Designing a minibinder against a Streptomyces tetracyclin repressor-like C-terminal domain-containing protein

Target sequence: MVTYGRDEVSRGTVFLVGVLTAHIIGQQDGGGADRLDPLSDLIPAVIRKLPSFELADPAQVPMVTGVLMAAAMGMNTVAWRDQFGTIPPKEALAHNFVLWLLADLFDSLVEQPSATDLLMRETFNSMTAEPG

Starting binder: SLEETLKEIEERAKKLKNPLAKKFVLKVIELLKTKSPKEFPKEVAKEIKEYKKEADEDDEEAEEALELVVDVLNVAIFRQYPPLMEYFLKYILN

Computed backbone of the complex, before any changes:
Amino acid sequence: MVTYGRDEVSRGTVFLVGVLTAHIIGQQDGGGADRLDPLSDLIPAVIRKLPSFELADPAQVPMVTGVLMAAAMGMNTVAWRDQFGTIPPKEALAHNFVLWLLADLFDSLVEQPSATDLLMRETFNSMTAEPG
Amino acid sequence: SLEETLKEIEERAKKLKNPLAKKFVLKVIELLKTKSPKEFPKEVAKEIKEYKKEADEDDEEAEEALELVVDVLNVAIFRQYPPLMEYFLKYILN
Repeated sequence: MVTYGRDEVSRGTVFLVGVLTAHIIGQQDGGGADRLDPLSDLIPAVIRKLPSFELADPAQVPMVTGVLMAAAMGMNTVAWRDQFGTIPPKEALAHNFVLWLLADLFDSLVEQPSATDLLMRETFNSMTAEPG
Repeated sequence: SLEETLKEIEERAKKLKNPLAKKFVLKVIELLKTKSPKEFPKEVAKEIKEYKKEADEDDEEAEEALELVVDVLNVAIFRQYPPLMEYFLKYILN
């Protein structure tokens, strides 16, 4: 981390929020009527939990919501966030807590503590196993 | 390695001259070492809230402390979810 720029680290966090959100939504593609809708269920659930971390800074909610919405629409979350300039440290903190909430939410949805870890490994292996 | 990264963060924190900023970062590192993954985010959030009440926004070290805490949070989540670290590194290196 010491050799990386601060902005690159923060953009990396936004990237991970995008990846994990997309996997949570994709996990539900075959789910039918009980699946989480990104706009009415997933994003509000994440935002409602931010106050429990004492990070309900109103200034951070718009960018957190925007990154989540971009991810839910299949957009590049980093490209979306870059439109608004560099990521300040208080916002970067919020994105880190969102990432924890998403991982915890995913594990709860599938009722397996390591489900996020397993899904991420499968996705990574798929990306590296199909180079040709 | 994550342990080397954590040691580097701790050494940077010890060099902070602002005593509030130093105490804040070192407390968060202590919480990483002593709290369960379920408790850690809530405890860090409490420390952030207390820090923001007292921190001098014009002090360069006050911002640096927030950046160091971001680095500690990255270490914490990569310990809990190692594949996220691989995605992060792939993004950073590209």

All structures here are computed rather than measured, so read every effect on binding as a prediction.

Round 1. Does threonine in place of the binder's Asp71 damage the interface?

Result: Yes, binding likely suffers. Asp71, in helix 4, forms a salt bridge with target Arg6, whereas the neutral threonine only rests against target Val2. Losing that charge pair probably contributes, and the starting design remains the parent sequence, the best so far.

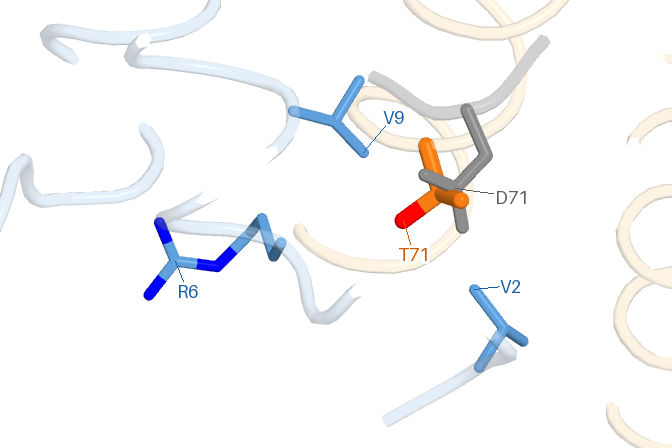
Threonine in place of Asp71 near target Val2, Arg6 and Val9, with the old side chain gray, the new one orange and target residues blue. Only one of the repeated predictions is pictured each time, with dashes for its possible hydrogen bonds; some don't hold up in repeat predictions, and the text doesn't count them.

Round 2. Does valine in place of the binder's Ala45 favour binding or disfavour it?

Result: The prediction disfavours it, so alanine stays. From helix 3, alanine lies against target Phe53 and Phe97, while valine keeps only Phe97. A branched side chain may fit poorly here.

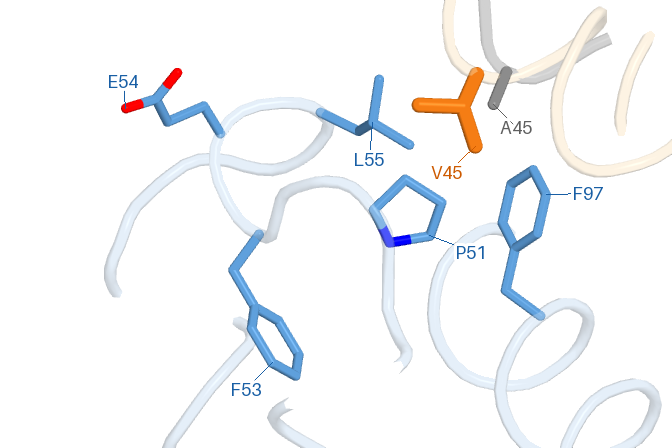
Valine in place of Ala45, with target Phe53, Leu55 and Phe97.

Round 3. With phenylalanine in place of Leu89, the binder holds the target about as well as the parent sequence does. True or false?

Result: True, as modelled. Either hydrophobic side chain reaches target Tyr4 from helix 5, and the ring brings no new partner. Leucine is retained.

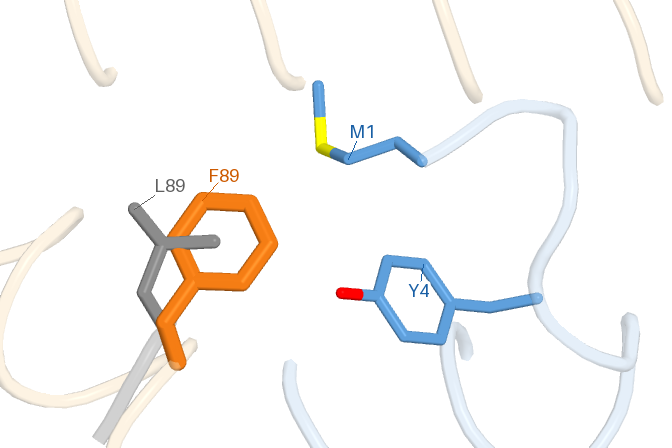
Phenylalanine in place of Leu89, with target Met1 and Tyr4.

Round 4. Is a binder with serine in place of Glu86 and phenylalanine in place of Ile92 at least as good as the parent sequence?

Result: No, it is predicted to fall short and is dropped. Serine settles against target Phe124 from helix 5. Loop position 92 leaves target Tyr4 and Glu8 for Arg11, Gly12 and Val78, and binder Tyr81 loses its hydrogen bond to target Asp107. Neither mutation can be blamed individually.

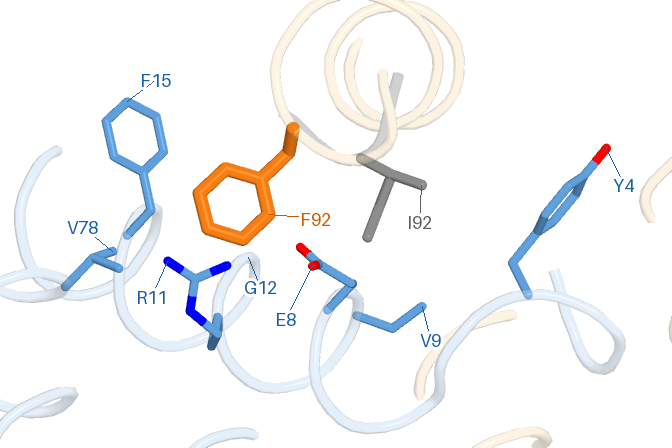
Phenylalanine in place of Ile92, with target Tyr4, Glu8, Arg11, Gly12 and Val78.

Round 5. Do isoleucine in place of Pro41 and glutamine in place of Phe88 make a better or a worse binder?

Result: A far worse one by prediction, so both are discarded. Isoleucine keeps proline's aromatic partners opposite helix 3. In helix 5, however, Phe88 covers target Met1, Val9, Gly12 and Leu16, and glutamine retains only Gly12. A polar group on this hydrophobic patch is the likelier culprit, though it is not tested alone.

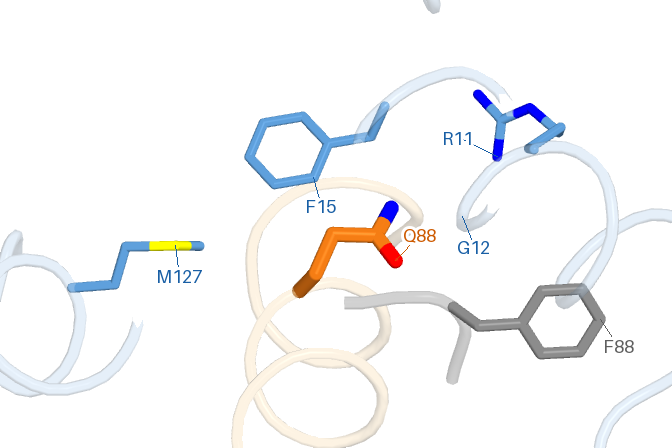
Glutamine in place of Phe88 near target Gly12 and Phe15, with the old binder laid onto the new pose.

Round 6. Do alanine in place of Asp71, isoleucine in place of Leu73 and lysine in place of Phe88 harm the binder's interface?

Result: Yes, predicted binding suffers badly, and none is kept. Alanine gives up the salt bridge to target Arg6, while isoleucine, also in helix 4, adds target Trp100 to its partners. Lysine hydrogen-bonds to target Thr13 and the Val9 backbone, but partly burying its charge may cost more than those bonds repay.

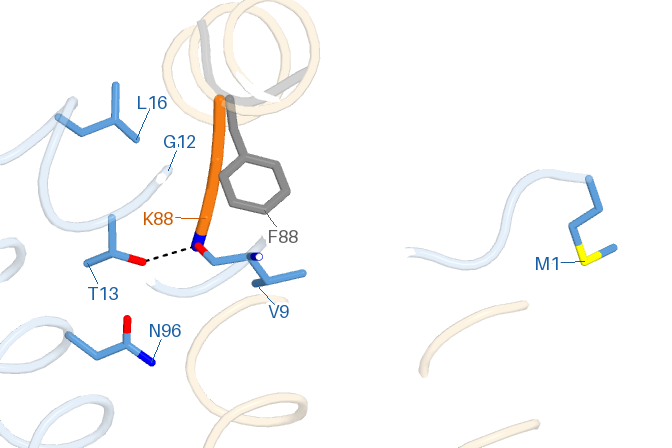
Lysine in place of Phe88, with target Val9, Gly12, Thr13 and Leu16.

Round 7. Does serine in place of the binder's Thr5 help binding or hinder it?

Result: Neither, the prediction suggests. Threonine in helix 1 leans on target Met1, which the smaller serine only grazes, so this contact seems to matter little. The parent sequence stands.

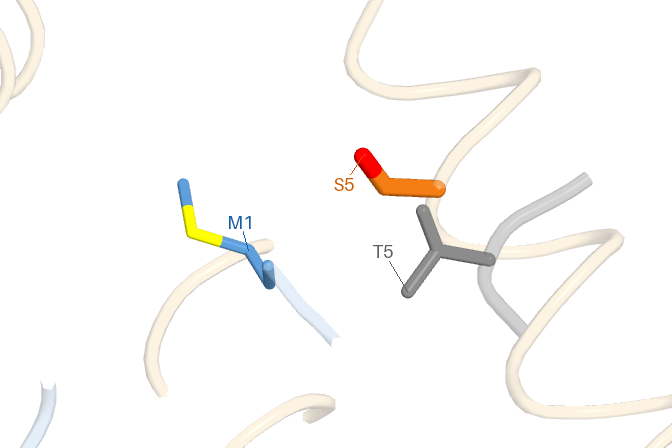
Serine in place of Thr5, with target Met1.

Round 8. Tyrosine in place of Glu8, alanine in place of Lys52 and tyrosine in place of Glu67 leave the binder about equal to the parent sequence. True or false?

Result: False; this variant is predicted to bind better and becomes the parent sequence. In helix 4, Tyr67 keeps glutamate's contacts with target Arg6 and Pro89 and adds a hydrogen bond to the target's Ile87 backbone. Tyr8 in helix 1 hardly reaches the target, and Ala52 in helix 3 gives up a salt bridge to target Asp57. The credit belongs to the set.

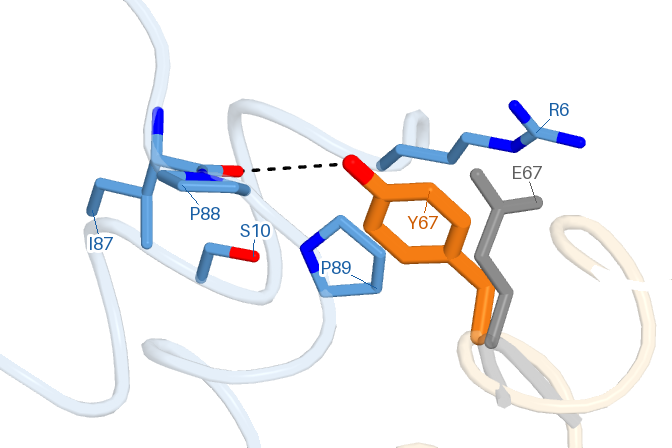
Tyrosine in place of Glu67, with target Arg6, Ile87 and Pro89.

Round 9. Does a binder with isoleucine in place of Ala52 and leucine in place of Glu86 at least match the parent sequence?

Result: Yes, it matches in the prediction, but is not adopted. Isoleucine newly reaches target Lys90, and leucine lies against target Phe124 as glutamate now does. Extra hydrophobic surface here brings no evident reward.

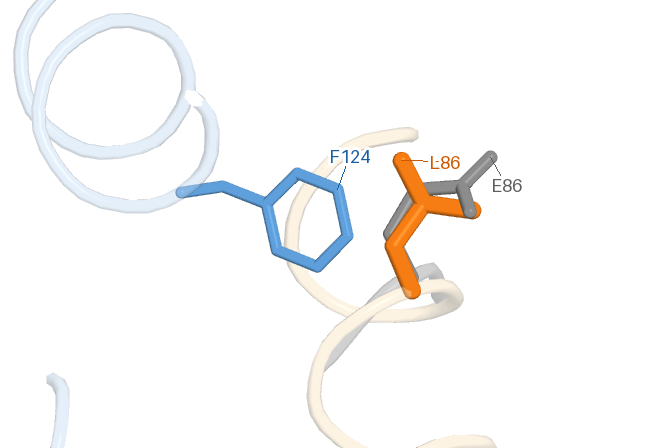
Leucine in place of Glu86, with target Phe124.

Round 10. Does isoleucine in place of Leu84 give a better or a worse binder?

Result: A worse one, as computed, so leucine stays. Both isomers touch target Leu16 and Met120 from helix 5, so their own contacts do not explain the drop. Binder Phe78 loses target Leu16, hinting that the earlier branch disturbs nearby packing.

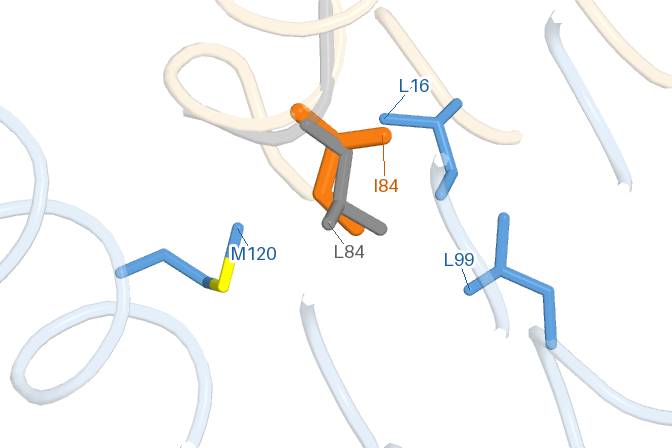
Isoleucine in place of Leu84, with target Leu16, Leu99 and Met120.

Round 11. Is the binder's interface damaged by tyrosine in place of Pro37, aspartate in place of Lys49 and methionine in place of Glu86?

Result: No, binding likely holds, and the parent sequence is unchanged. Tyrosine, in a loop, gains firmer contact with target Trp100, while methionine keeps target Phe124. Aspartate in helix 3 brings a negative charge near target Glu54, possibly offsetting any gain.

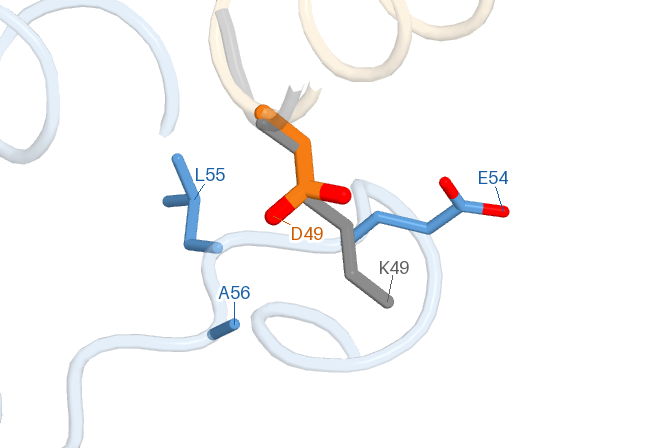
Aspartate in place of Lys49, with target Glu54, Leu55 and Ala56.

Round 12. Do tryptophan in place of Phe78, lysine in place of Tyr87 and leucine in place of Phe88 work for or against the binder?

Result: Against it, by prediction, and all are set aside. The pose shifts, with position 78 in helix 4 moving from target Leu16 to Tyr4, and Leu88 lying on target Phe15 and Leu16. Tyr87 in helix 5 had spread across a hydrophobic surface including target Phe15, Met120, Phe124 and Met127. Lysine abandons it, plausibly the main loss.

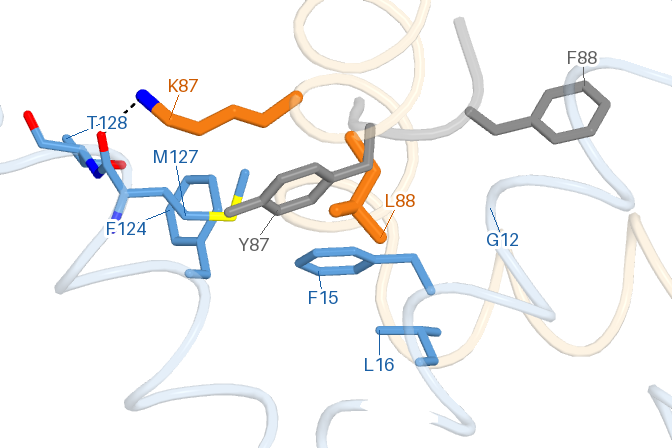
Lysine in place of Tyr87 and leucine in place of Phe88 near target Phe15, Leu16 and Phe124, with the old binder laid onto the new pose.

Round 13. A binder with aspartate in place of Glu64 and methionine in place of Tyr67 performs about like the parent sequence. True or false?

Result: True, as predicted here, and neither is carried forward. Aspartate preserves a salt bridge from helix 4 to target Arg6. Methionine still touches target Arg6 and Pro89 but lacks tyrosine's hydrogen bond, which therefore looks dispensable.

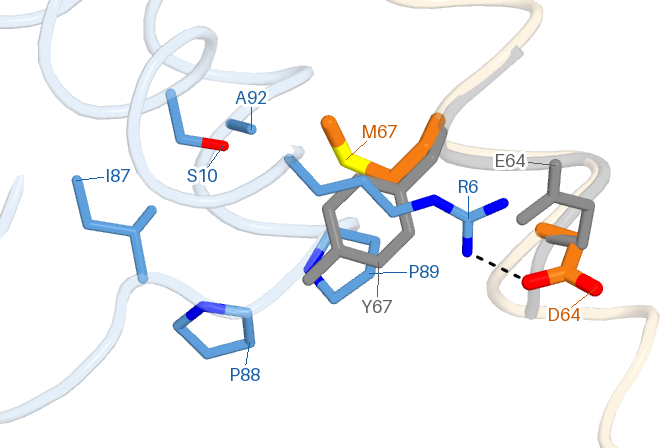
Methionine in place of Tyr67 and aspartate in place of Glu64, with target Arg6, Ile87 and Pro89.

Round 14. With leucine in place of Glu57, asparagine in place of Glu63 and glutamine in place of Asn74, does the binder at least equal the parent sequence?

Result: Yes, it is predicted to draw level, though it does not take over. Loop position 57 loses its salt bridge to target Lys90, and Asn63 in helix 4 eases off target Pro89. The longer Gln74 hydrogen-bonds to target Thr13, perhaps compensating.

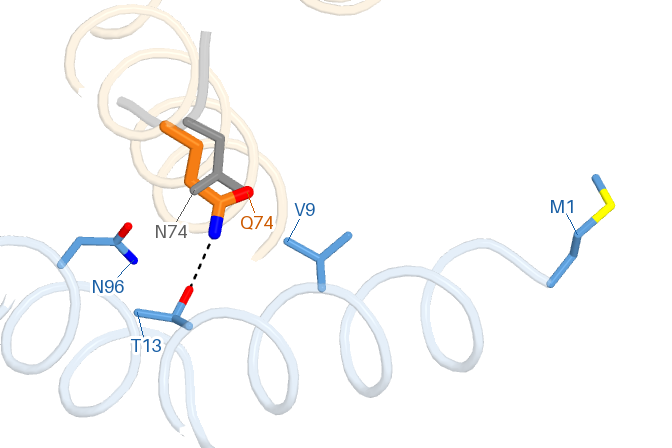
Glutamine in place of Asn74, with target Val9, Thr13 and Asn96.

Round 15. Does valine in place of Phe78 turn this into a better or a worse binder?

Result: A better one in the prediction, and the new parent sequence. Position 78 trades target Leu16 for Tyr4 and Val9 as the pose shifts. Binder Val70 gains target Arg6 and Pro89, and binder Asn74 hydrogen-bonds to the Arg6 backbone. The smaller side chain may let helix 4 seat more snugly.

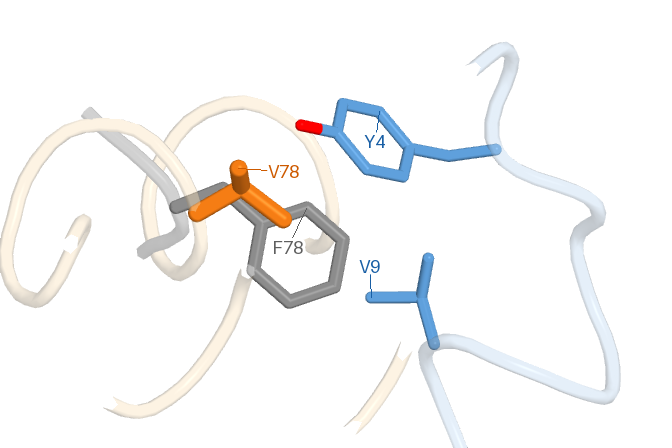
Valine in place of Phe78 near target Tyr4 and Val9, with the old binder laid onto the new pose.

Round 16. Do glutamate in place of Tyr67 and proline in place of Leu93 damage the binder's interface?

Result: No, they likely benefit binding, and both are kept. The restored glutamate still touches target Arg6 and Pro89, its charge suiting the arginine, though a backbone hydrogen bond disappears. Proline, in the terminal loop, largely withdraws from target Glu8 and Arg11. Elsewhere, binder Lys38 gains a salt bridge to target Asp107, and binder Phe24 and Tyr51 reach target Leu55. These distant gains may explain the improvement, but cannot be assigned to either mutation.

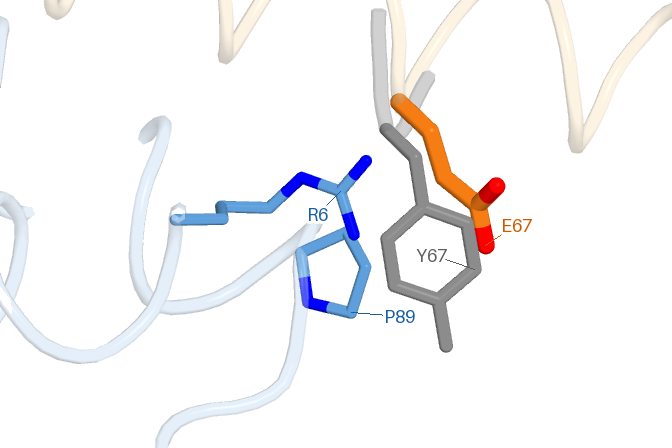
Glutamate in place of Tyr67, with target Arg6 and Pro89.

This last variant is the best overall, predicted to bind far better than the start, with a confidently modelled interface. It differs from the start at Tyr8, Ala52, Val78 and Pro93.

Final binder: SLEETLKYIEERAKKLKNPLAKKFVLKVIELLKTKSPKEFPKEVAKEIKEYAKEADEDDEEAEEALELVVDVLNVAIVRQYPPLMEYFLKYIPN

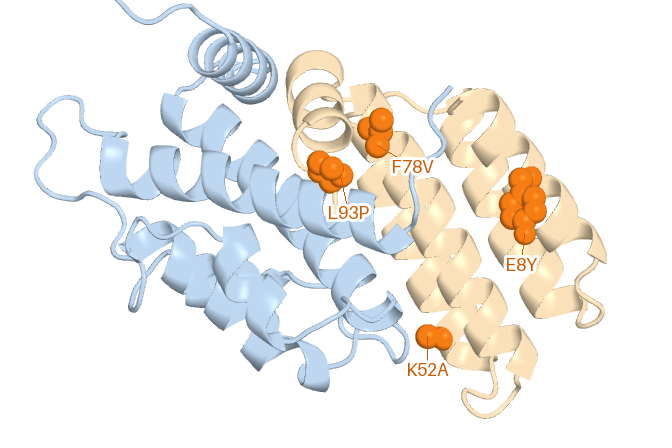
The final complex, with the target pale blue, the binder pale orange and side chains that differ from the start as orange spheres.

The predictions favour a mostly hydrophobic face for this target. Binder Pro41, Val44, Ile48, Leu73 and Ile77 cover the region around target Phe97 and Trp100, with position 45 best left as a small alanine. Binder Leu84, Tyr87 and Phe88 cover the surface around target Gly12, Phe15, Leu16 and Phe124. Leucine beats its isomer at 84, and aromatic rings appear preferable at 87 and 88, although those were only changed alongside other mutations. Position 78 does better with compact valine than with phenylalanine.

Around this core, the models favour complementary charges, with binder Asp71 facing target Arg6 and binder Lys38 facing target Asp104 and Asp107. Binder positions 5, 67 and 89 look more forgiving. The predictions argue against removing the acid at 71, adding branched bulk at 45, or putting polar or charged side chains at 87 and 88.